# Fitting a nanobody to a greasy strand surface with a charged rim

## The covered surface

The binder covers a face of the target built mostly from strands, where hydrophobic side chains lie side by side and basic residues stand at the rim. The target is the serine protease gd N-terminal domain-containing protein from the gambiae species complex, and the sequence shown may be one domain of it. The binder is a nanobody. Every structure and every outcome below is computed; none has been measured in a laboratory.

Target sequence: MDNNTKQPFGYVKLQGLRAYQAITLQIDMRIAAIVRKNNVGSISLYKSTSQTVRDIKKNKPAWYRVNFPYKNILPSVVAIRVNGRTICAGRRASNTESSISLQHTIYPSV

Starting binder sequence: EVQLVESGGGLVQPGGSLRLSCAASGRTFSIKKMAWFRQAPGQEREFVAGIIVVIEFTLYADSVRGRFTNSRDNSKNTLYLQMNSLRAEDTAVYYCAAGVGRDGFDLVDSSDFDYWGQGTLVTVSS

Backbone model:
Amino acid sequence: MDNNTKQPFGYVKLQGLRAYQAITLQIDMRIAAIVRKNNVGSISLYKSTSQTVRDIKKNKPAWYRVNFPYKNILPSVVAIRVNGRTICAGRRASNTESSISLQHTIYPSV
Amino acid sequence: EVQLVESGGGLVQPGGSLRLSCAASGRTFSIKKMAWFRQAPGQEREFVAGIIVVIEFTLYADSVRGRFTNSRDNSKNTLYLQMNSLRAEDTAVYYCAAGVGRDGFDLVDSSDFDYWGQGTLVTVSS
Repeated sequence: MDNNTKQPFGYVKLQGLRAYQAITLQIDMRIAAIVRKNNVGSISLYKSTSQTVRDIKKNKPAWYRVNFPYKNILPSVVAIRVNGRTICAGRRASNTESSISLQHTIYPSV
Repeated sequence: EVQLVESGGGLVQPGGSLRLSCAASGRTFSIKKMAWFRQAPGQEREFVAGIIVVIEFTLYADSVRGRFTNSRDNSKNTLYLQMNSLRAEDTAVYYCAAGVGRDGFDLVDSSDFDYWGQGTLVTVSS
């Protein structure tokens, strides 16, 4: 959670999800900075879990917030995966870059 | 063979709002990412906001976070930038960019974008 609660640094929209299984979103990223702490950012839902599951059952997207603790630099995407399936992949971190991995799982009630 | 046309720039008072549009045409299926950059006189082009098309992953520069909203209309291949609470330091030529390359998921480095619009001038002054 950043000091500015007005808007997250980014967001993700996922379409075509099925609500009867757990849904894990994983975003692997790289950043041209030294990252020395375990708090490298977060993924959270825009709506409550129950509202998001209801949306998914109606073929509506799930919306996620993506926040980073960095002030003057943004990470770049290395890969995005949903339930282990790669949605997109790009260049891996170089020797001068740090790797970041963020993950969120929706656990449907039923 | 992607063409980008920006519109919506103009003169606005501090605290005001503008909405920029970037219409993409040509081989738009190949677009993997789109972004807005801006350039003030005597400065290098800087990242403002960008989006990865396939999953609509959106990022913002810290200087515009909370004031600007980036959005895309998939049916029209158009990227929008809603700019609110404008400040004098937002004065710049705003450029739309699109990337189609194999490293097409980097949003912040202008050298990773293949196609550029001509730019639209935004002036924030009283």

In the starting model, the binder's CDR2 lies along the target strand from Phe9 to Leu14 and reaches Ile27, Val77, Ile80 and Ile87. Its CDR3 meets Arg30, Ser76, Cys88 and Ala89. Framework residues beside CDR2 touch Phe9, Lys71 and Leu74. Each trial changes the best design so far, and a variant replaces that design only if it is predicted to bind better.

## The acidic contact in CDR3 and the centre of CDR2

Trial 1. Where is the D106L variant, altered in CDR3, predicted to land relative to the best design so far?

Result: Far below it, so the starting design stays. Asp106 forms a salt bridge with the target's Arg30 and packs against Ser76. The variant gives no placement reliable enough to read. Leucine carries no charge, so it cannot replace the salt bridge, which probably matters here.

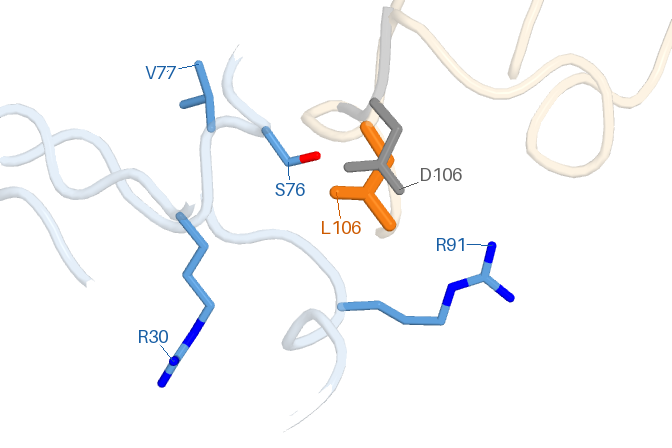
Close-up of D106L, with the old side chain in gray, the new one in orange and target residues including Arg30 and Ser76 in blue. These views use one predicted model apiece and draw its polar contacts as dashes; some don't hold up in repeat predictions, and the text doesn't count them.

Trial 2. When you have a moment, I would like to know how the F57Y/L59K variant, with two CDR2 replacements, compares with the best design so far in predicted affinity.

Result: It falls far short, and the best design so far is kept. Phe57 is surrounded by the target's Val12, Ile27, Val66, Val77 and Ile80, while Leu59 rests on Phe68. No dependable pose emerges for the variant. Both replacements bring polarity to hydrophobic surroundings, a likely handicap, but their effects cannot be separated.

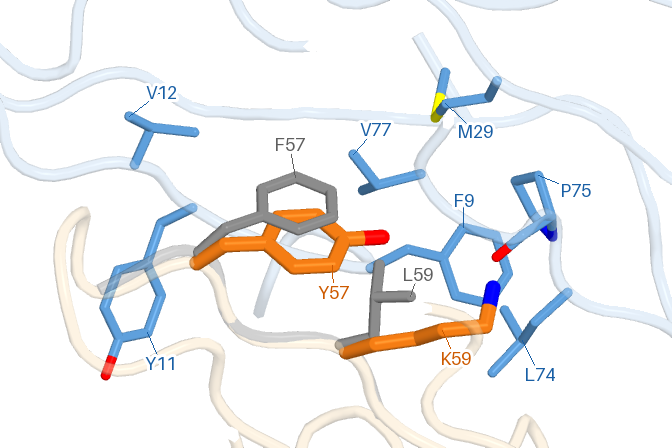
Close-up of F57Y/L59K, the variant laid onto the earlier design's pose, with target residues including Val12, Leu74 and Val77.

Trial 3. I need a binder predicted to be at least as good as the best design so far. Does the I52R variant, altered in CDR2, clear that bar?

Result: No, it is predicted to fall far short and is set aside. Ile52 packs against the target's Val77, and the model finds no trustworthy position for Arg52. A charged side chain is a poor match for that hydrophobic neighbour, which may explain the drop.

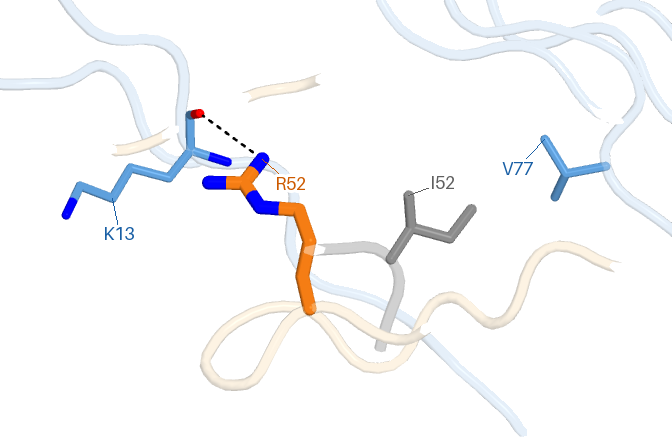
Close-up of I52R, with target residues Lys13 and Val77.

Trial 4. Is the F57L variant, a single CDR2 replacement, predicted to outperform the best design so far?

Result: No, it underperforms by a wide margin, and the best design so far is unchanged. Phe57 touches Val12, Ile27, Val66, Val77 and Ile80 on the target. The variant's own contacts cannot be read with confidence. Leucine is hydrophobic too, but it lacks the aromatic ring, so greasiness alone is probably not enough here.

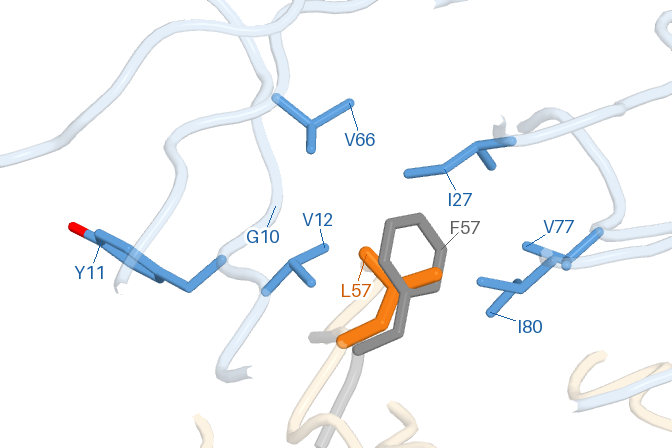
Close-up of F57L, with target residues including Val12, Ile27, Val77 and Ile80.

Trial 5. What consequence is I52L/I55P, a pair of replacements in CDR2, predicted to have for binding?

Result: Binding becomes weaker, and the variant is not carried forward. Leu52 trades the packing of Ile52 on Val77 for faint touches on Ile80 and Cys88. Pro55 keeps Ile80 and Ile87 but loses Leu14 and a backbone-to-backbone hydrogen bond with Lys13. Glu56 gains hydrogen bonds to Tyr11 and, through the backbone, Lys13, while Phe57 loses Ile27. The thinner hydrophobic packing probably outweighs the gains, though neither replacement can be blamed alone.

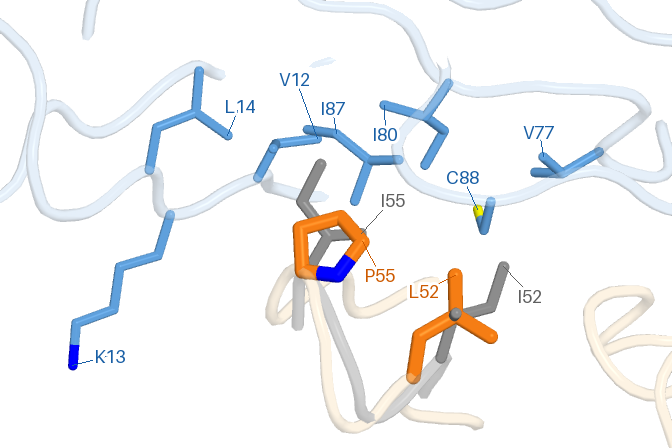
Close-up of I52L/I55P, with target residues including Leu14, Val77, Ile80 and Ile87.

## The outer part of CDR2 and the tip of CDR3

Trial 6. What is predicted to happen to affinity for the target when T58I/L59M/D103G is introduced, with two replacements in CDR2 and one in CDR3?

Result: Affinity rises, and all three replacements are carried forward. Ile58 keeps its predecessor's packing and backbone-to-backbone hydrogen bond with the target's Tyr11. Met59 holds Phe68 and adds Leu74. Asp103 only grazed Arg91, and Gly103 has no lasting contact. Phe57 gains Phe68 and Phe105 gains Val77, while Ile55 loses its backbone bond with Lys13. Wider hydrophobic contact may account for the rise, but the trial cannot apportion credit.

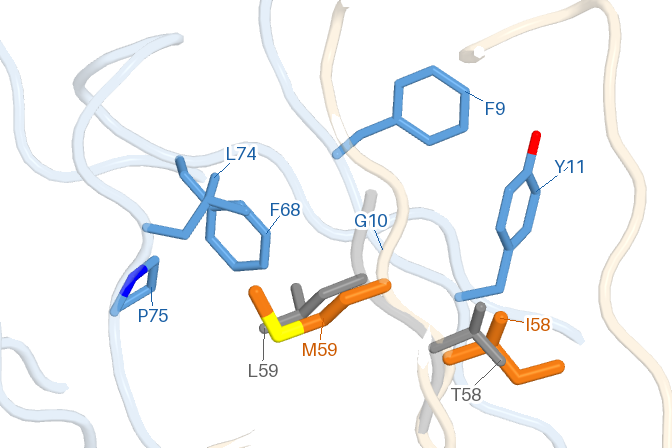
Close-up of T58I/L59M, with target residues including Tyr11, Phe68 and Leu74.

Trial 7. Where is the I55S/I58V variant, altered twice in CDR2, predicted to land relative to the best design so far?

Result: Below it, so the design from Trial 6 remains. Ile55 packs on Val12, Leu14, Ile80 and Ile87; Ser55 makes only glancing contacts and no longer reaches Leu14. Val58 preserves both interactions with Tyr11, and Phe105 loses Val77. Small, polar serine is probably a poor filler for this hydrophobic site, though the two replacements were tried together.

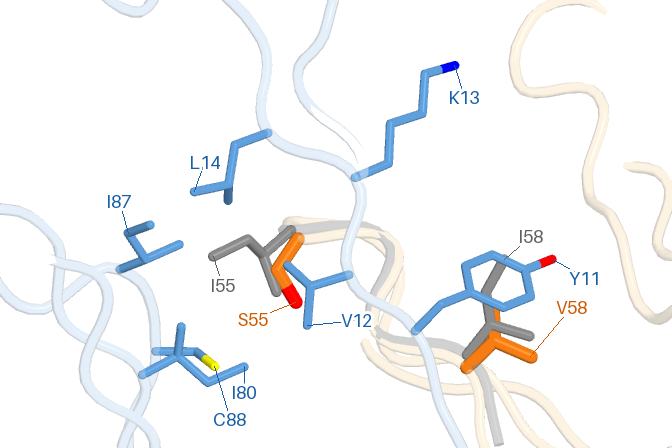
Close-up of I55S/I58V, with target residues including Tyr11, Leu14, Ile80 and Ile87.

Trial 8. When you have a moment, I would like to know how the I52Y/V54L/F105R variant, with two replacements in CDR2 and one in CDR3, compares with the best design so far in predicted affinity.

Result: It falls far short and is dropped. Before the change, Ile52 packs on Val77, Val54 on Ile87 and Cys88, and Phe105 on Val77, Cys88, Ala89 and Gly90. The variant's pose is too uncertain to show what replaces these contacts. Charged Arg105 seems ill suited to such a largely nonpolar patch, but the three effects remain tangled.

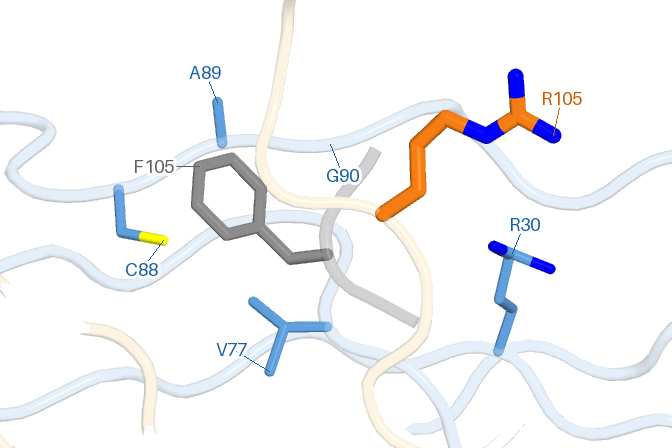
Close-up of F105R, with target residues including Val77, Cys88 and Ala89.

Trial 9. I need a binder predicted to be at least as good as the best design so far. Does the G104Q variant, altered in CDR3, clear that bar?

Result: Yes, it is predicted to surpass it, and Gln104 is carried forward. Gly104 brushes the target's Gly90 and Arg91, whereas Gln104 lightly touches Ala89. Those contacts are too slight to explain the improvement.

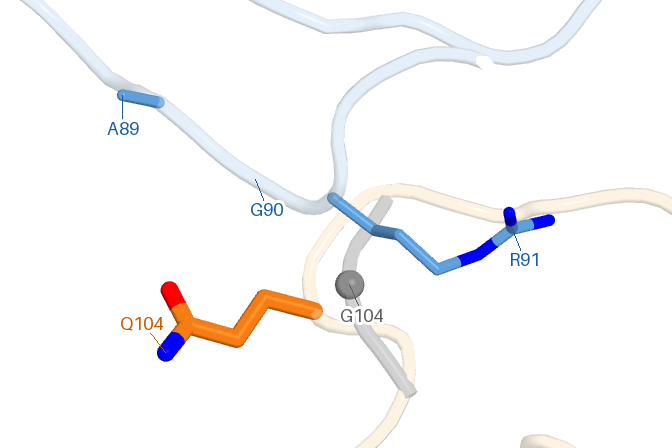
Close-up of G104Q, with target residues Ala89, Gly90 and Arg91.

Trial 10. Is the I58T/M59L variant, which restores two CDR2 residues of the starting binder, predicted to outperform the best design so far?

Result: No, it underperforms by a wide margin, and Ile58 and Met59 stay. Thr58 keeps the contacts with Tyr11 and even adds a hydrogen bond. Leu59, however, packs on Phe9 instead of Phe68 and Leu74, and Phe57 also loses Phe68. This lost hydrophobic contact is a plausible cause, though the pair was not split.

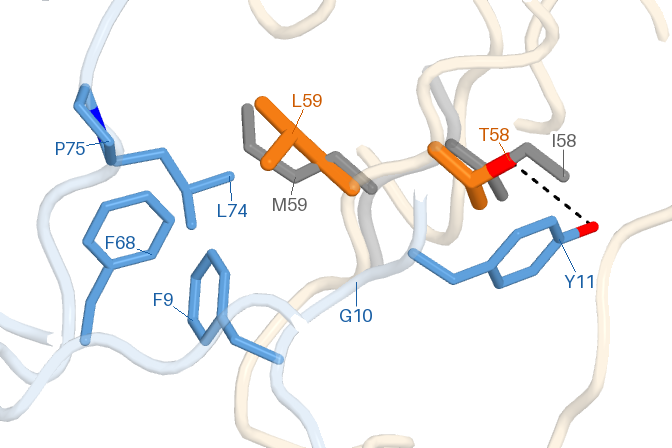
Close-up of I58T/M59L, with target residues including Phe9, Tyr11, Phe68 and Leu74.

Trial 11. What consequence is F57T/I58L/M59L, three neighbouring replacements in CDR2, predicted to have for binding?

Result: Binding becomes far weaker, and the best design so far is retained. Phe57 packs among Val12, Ile27, Phe68, Val77 and Ile80; Ile58 packs and hydrogen-bonds through the backbone with Tyr11; Met59 covers Phe68 and Leu74. No reliable arrangement replaces them. Threonine is smaller and more polar than phenylalanine, a probable disadvantage at position 57, but the other two changes may contribute.

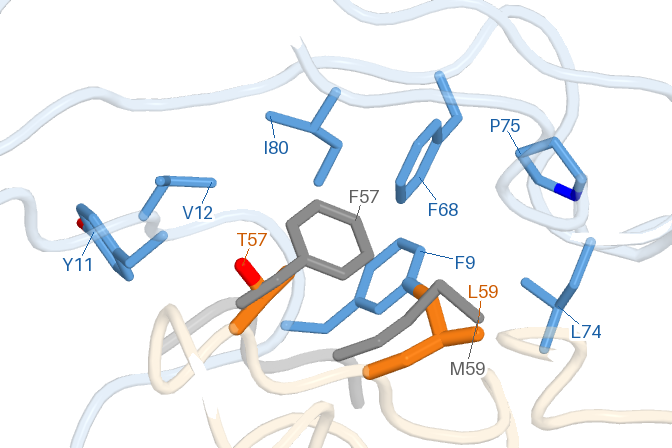
Close-up of F57T/M59L, with target residues including Val12, Phe68, Leu74 and Ile80.

Trial 12. What is predicted to happen to affinity for the target when I58V/F105Y is introduced, with one replacement in CDR2 and one in CDR3?

Result: Affinity rises, and both replacements are carried forward. Val58 repeats the packing and backbone bond of Ile58 with Tyr11. Tyr105 keeps Cys88 and Ala89 but gives up Gly90. Nearby, Glu56 gains packing and a hydrogen bond with Tyr11, and the backbone of Asn70 also bonds to Tyr11, while Tyr60 stops packing there. The added polar contacts may help; which replacement matters more is unresolved.

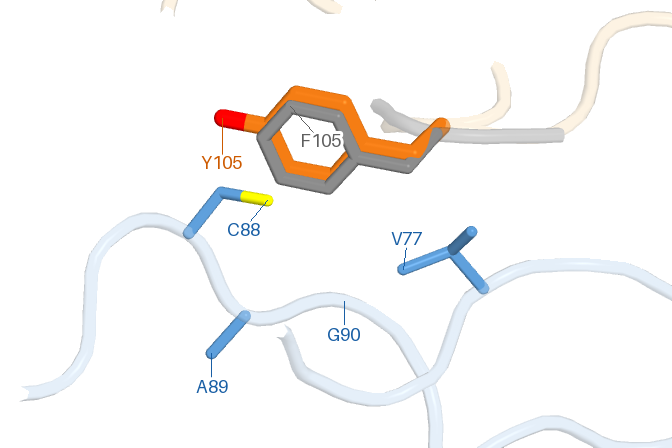
Close-up of F105Y, with target residues including Val77, Cys88 and Ala89.

## CDR2 and CDR3 around the shared hydrophobic patch

Trial 13. Where is the V58A/D106F variant, altered once in each of CDR2 and CDR3, predicted to land relative to the best design so far?

Result: Far below it, so the design from Trial 12 stays. Ala58 merely brushes Phe9, Gly10 and Tyr11, without the backbone bond Val58 made to Tyr11. Phe106 still packs on Ser76, but the hydrogen bond there and the salt bridge with Arg30 vanish. Glu56 also loses Tyr11. An uncharged ring cannot pair with arginine as aspartate does, a likely part of the loss alongside the change at 58.

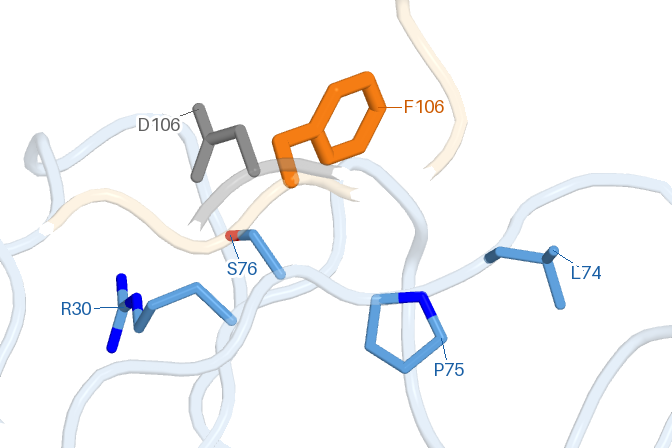
Close-up of D106F, with target residues including Arg30 and Ser76.

Trial 14. When you have a moment, I would like to know how the I55L/V58L/V108I variant, with two replacements in CDR2 and one in CDR3, compares with the best design so far in predicted affinity.

Result: It falls far short and is not kept. Leu55 holds Ile80 and Ile87 but loses Val12 and Leu14. Leu58 retains its predecessor's contacts with Tyr11, and Ile108 still packs on Leu74. Glu56 loses its contacts with Tyr11 and its backbone bond with Lys13. Side-chain shape may matter at these sites, since all three replacements remain hydrophobic, but no single one is isolated.

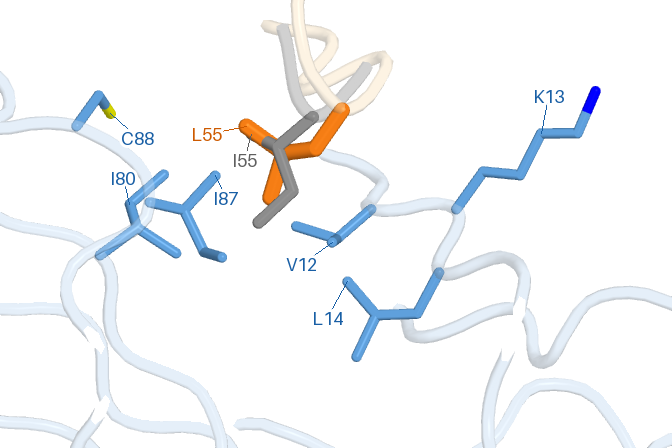
Close-up of I55L, with target residues including Val12, Leu14, Ile80 and Ile87.

Trial 15. I need a binder predicted to be at least as good as the best design so far. Does the F57L/M59L/Q104F variant, altered twice in CDR2 and once in CDR3, clear that bar?

Result: No, it is predicted to fall far short, and the best design so far is unchanged. Phe57 packs on Val12, Ile27, Phe68, Val77 and Ile80, and Met59 on Phe68, Leu74 and Pro75. Gln104 now packs on Gly90 and its side chain hydrogen-bonds to the backbone of Arg91. The variant offers no pose worth interpreting. Losing the ring at 57 probably hurts, as F57L did alone, but the other shares are unknown.

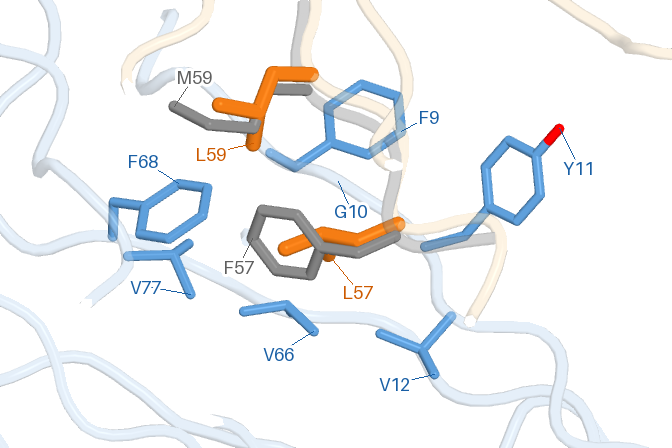
Close-up of F57L/M59L, with target residues including Val12, Phe68 and Val77.

Trial 16. Is the F57V variant, a single replacement in CDR2, predicted to outperform the best design so far?

Result: No, it underperforms by a wide margin and is discarded. Val57 reaches only Val12 and Ile80, losing Ile27, Phe68 and Val77. Tyr60 also loses its backbone-to-backbone bond with Phe9. Valine is smaller than phenylalanine and probably leaves this hydrophobic site underfilled.

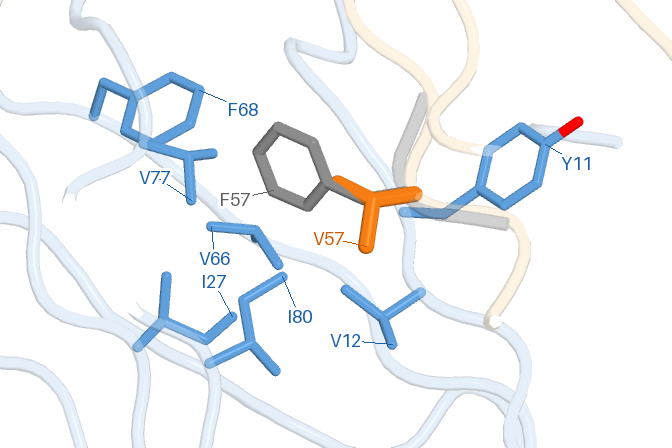
Close-up of F57V, with target residues including Val12, Ile27, Phe68, Val77 and Ile80.

Trial 17. What consequence is V58T/Y105G/V108S, with one replacement in CDR2 and two in CDR3, predicted to have for binding?

Result: Binding becomes far weaker, and the best design so far is kept. Thr58 preserves the contacts with Tyr11. Gly105 loses Cys88 and Ala89 but gains a backbone-to-backbone bond with Val77, and Ser108 scarcely meets Leu74. Ile52 gains Cys88, Ile55 a backbone bond with Lys13, and Phe57 Val66; Glu56 loses Tyr11 and its own backbone bond with Lys13. The missing side chain at 105 and the smaller, polar one at 108 are likely, but unseparated, causes.

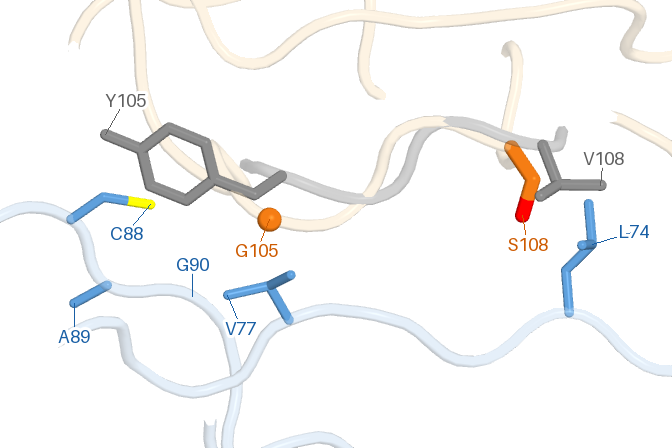
Close-up of Y105G/V108S, with target residues including Leu74, Cys88 and Ala89.

Trial 18. What is predicted to happen to affinity for the target when M59L/Q104P is introduced, with one replacement in CDR2 and one in CDR3?

Result: Affinity falls sharply, and neither replacement is adopted. Leu59 turns to Phe9, abandoning Phe68, Leu74 and Pro75. Pro104 makes no lasting contact, so the packing on Gly90 and the bond to Arg91's backbone are gone. Ile52 gains Cys88, while Ile55 loses Val12. Proline lacks glutamine's polar side-chain group, which may contribute alongside the change at 59.

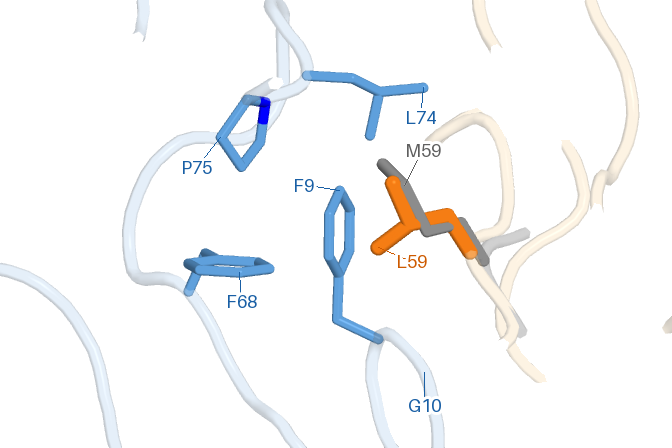
Close-up of M59L, with target residues including Phe9, Phe68, Leu74 and Pro75.

## The best design overall

The best design overall is the one reached in Trial 12. It differs from the starting binder by T58V/L59M/D103G/G104Q/F105Y and is predicted to bind far better than that binder.

Final binder sequence: EVQLVESGGGLVQPGGSLRLSCAASGRTFSIKKMAWFRQAPGQEREFVAGIIVVIEFVMYADSVRGRFTNSRDNSKNTLYLQMNSLRAEDTAVYYCAAGVGRGQYDLVDSSDFDYWGQGTLVTVSS

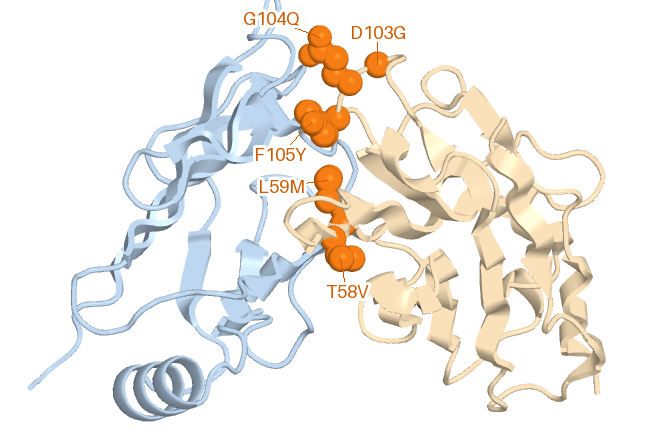
The whole final complex, with the target in pale blue, the binder in pale orange and the side chains that differ from the start as orange spheres.

## What this target wants from a binder

The predictions favor a hydrophobic CDR2 centred on Phe57. Leucine and valine each fail there as single replacements, so the site seems to need a large aromatic side chain; tyrosine fared badly only alongside L59K. Ile52 suits Val77, and arginine there is strongly disfavored. Ile55 is best kept for its reach to Leu14, which proline, serine and leucine all lose, though each was tested in company.

At 58, valine and isoleucine appear in the improved designs, packing on Tyr11 while the backbone bonds to it. Alanine loses that hold in a mixed trial. At 59, methionine spans Phe68 and Leu74; returning to leucine accompanies large predicted losses, but never alone.

In CDR3, the predictions favor an acidic Asp106 facing Arg30, since leucine alone is far worse. They also favor an aromatic residue at 105 against Cys88 and Ala89, glutamine at 104, and, more tentatively, valine at 108 against Leu74. The framework contacts, including those of Phe47, Asp62 and Arg65, were never varied, so their importance remains open. Above all, avoid placing charge against the hydrophobic patch, shrinking Phe57, or removing the negative charge that meets Arg30.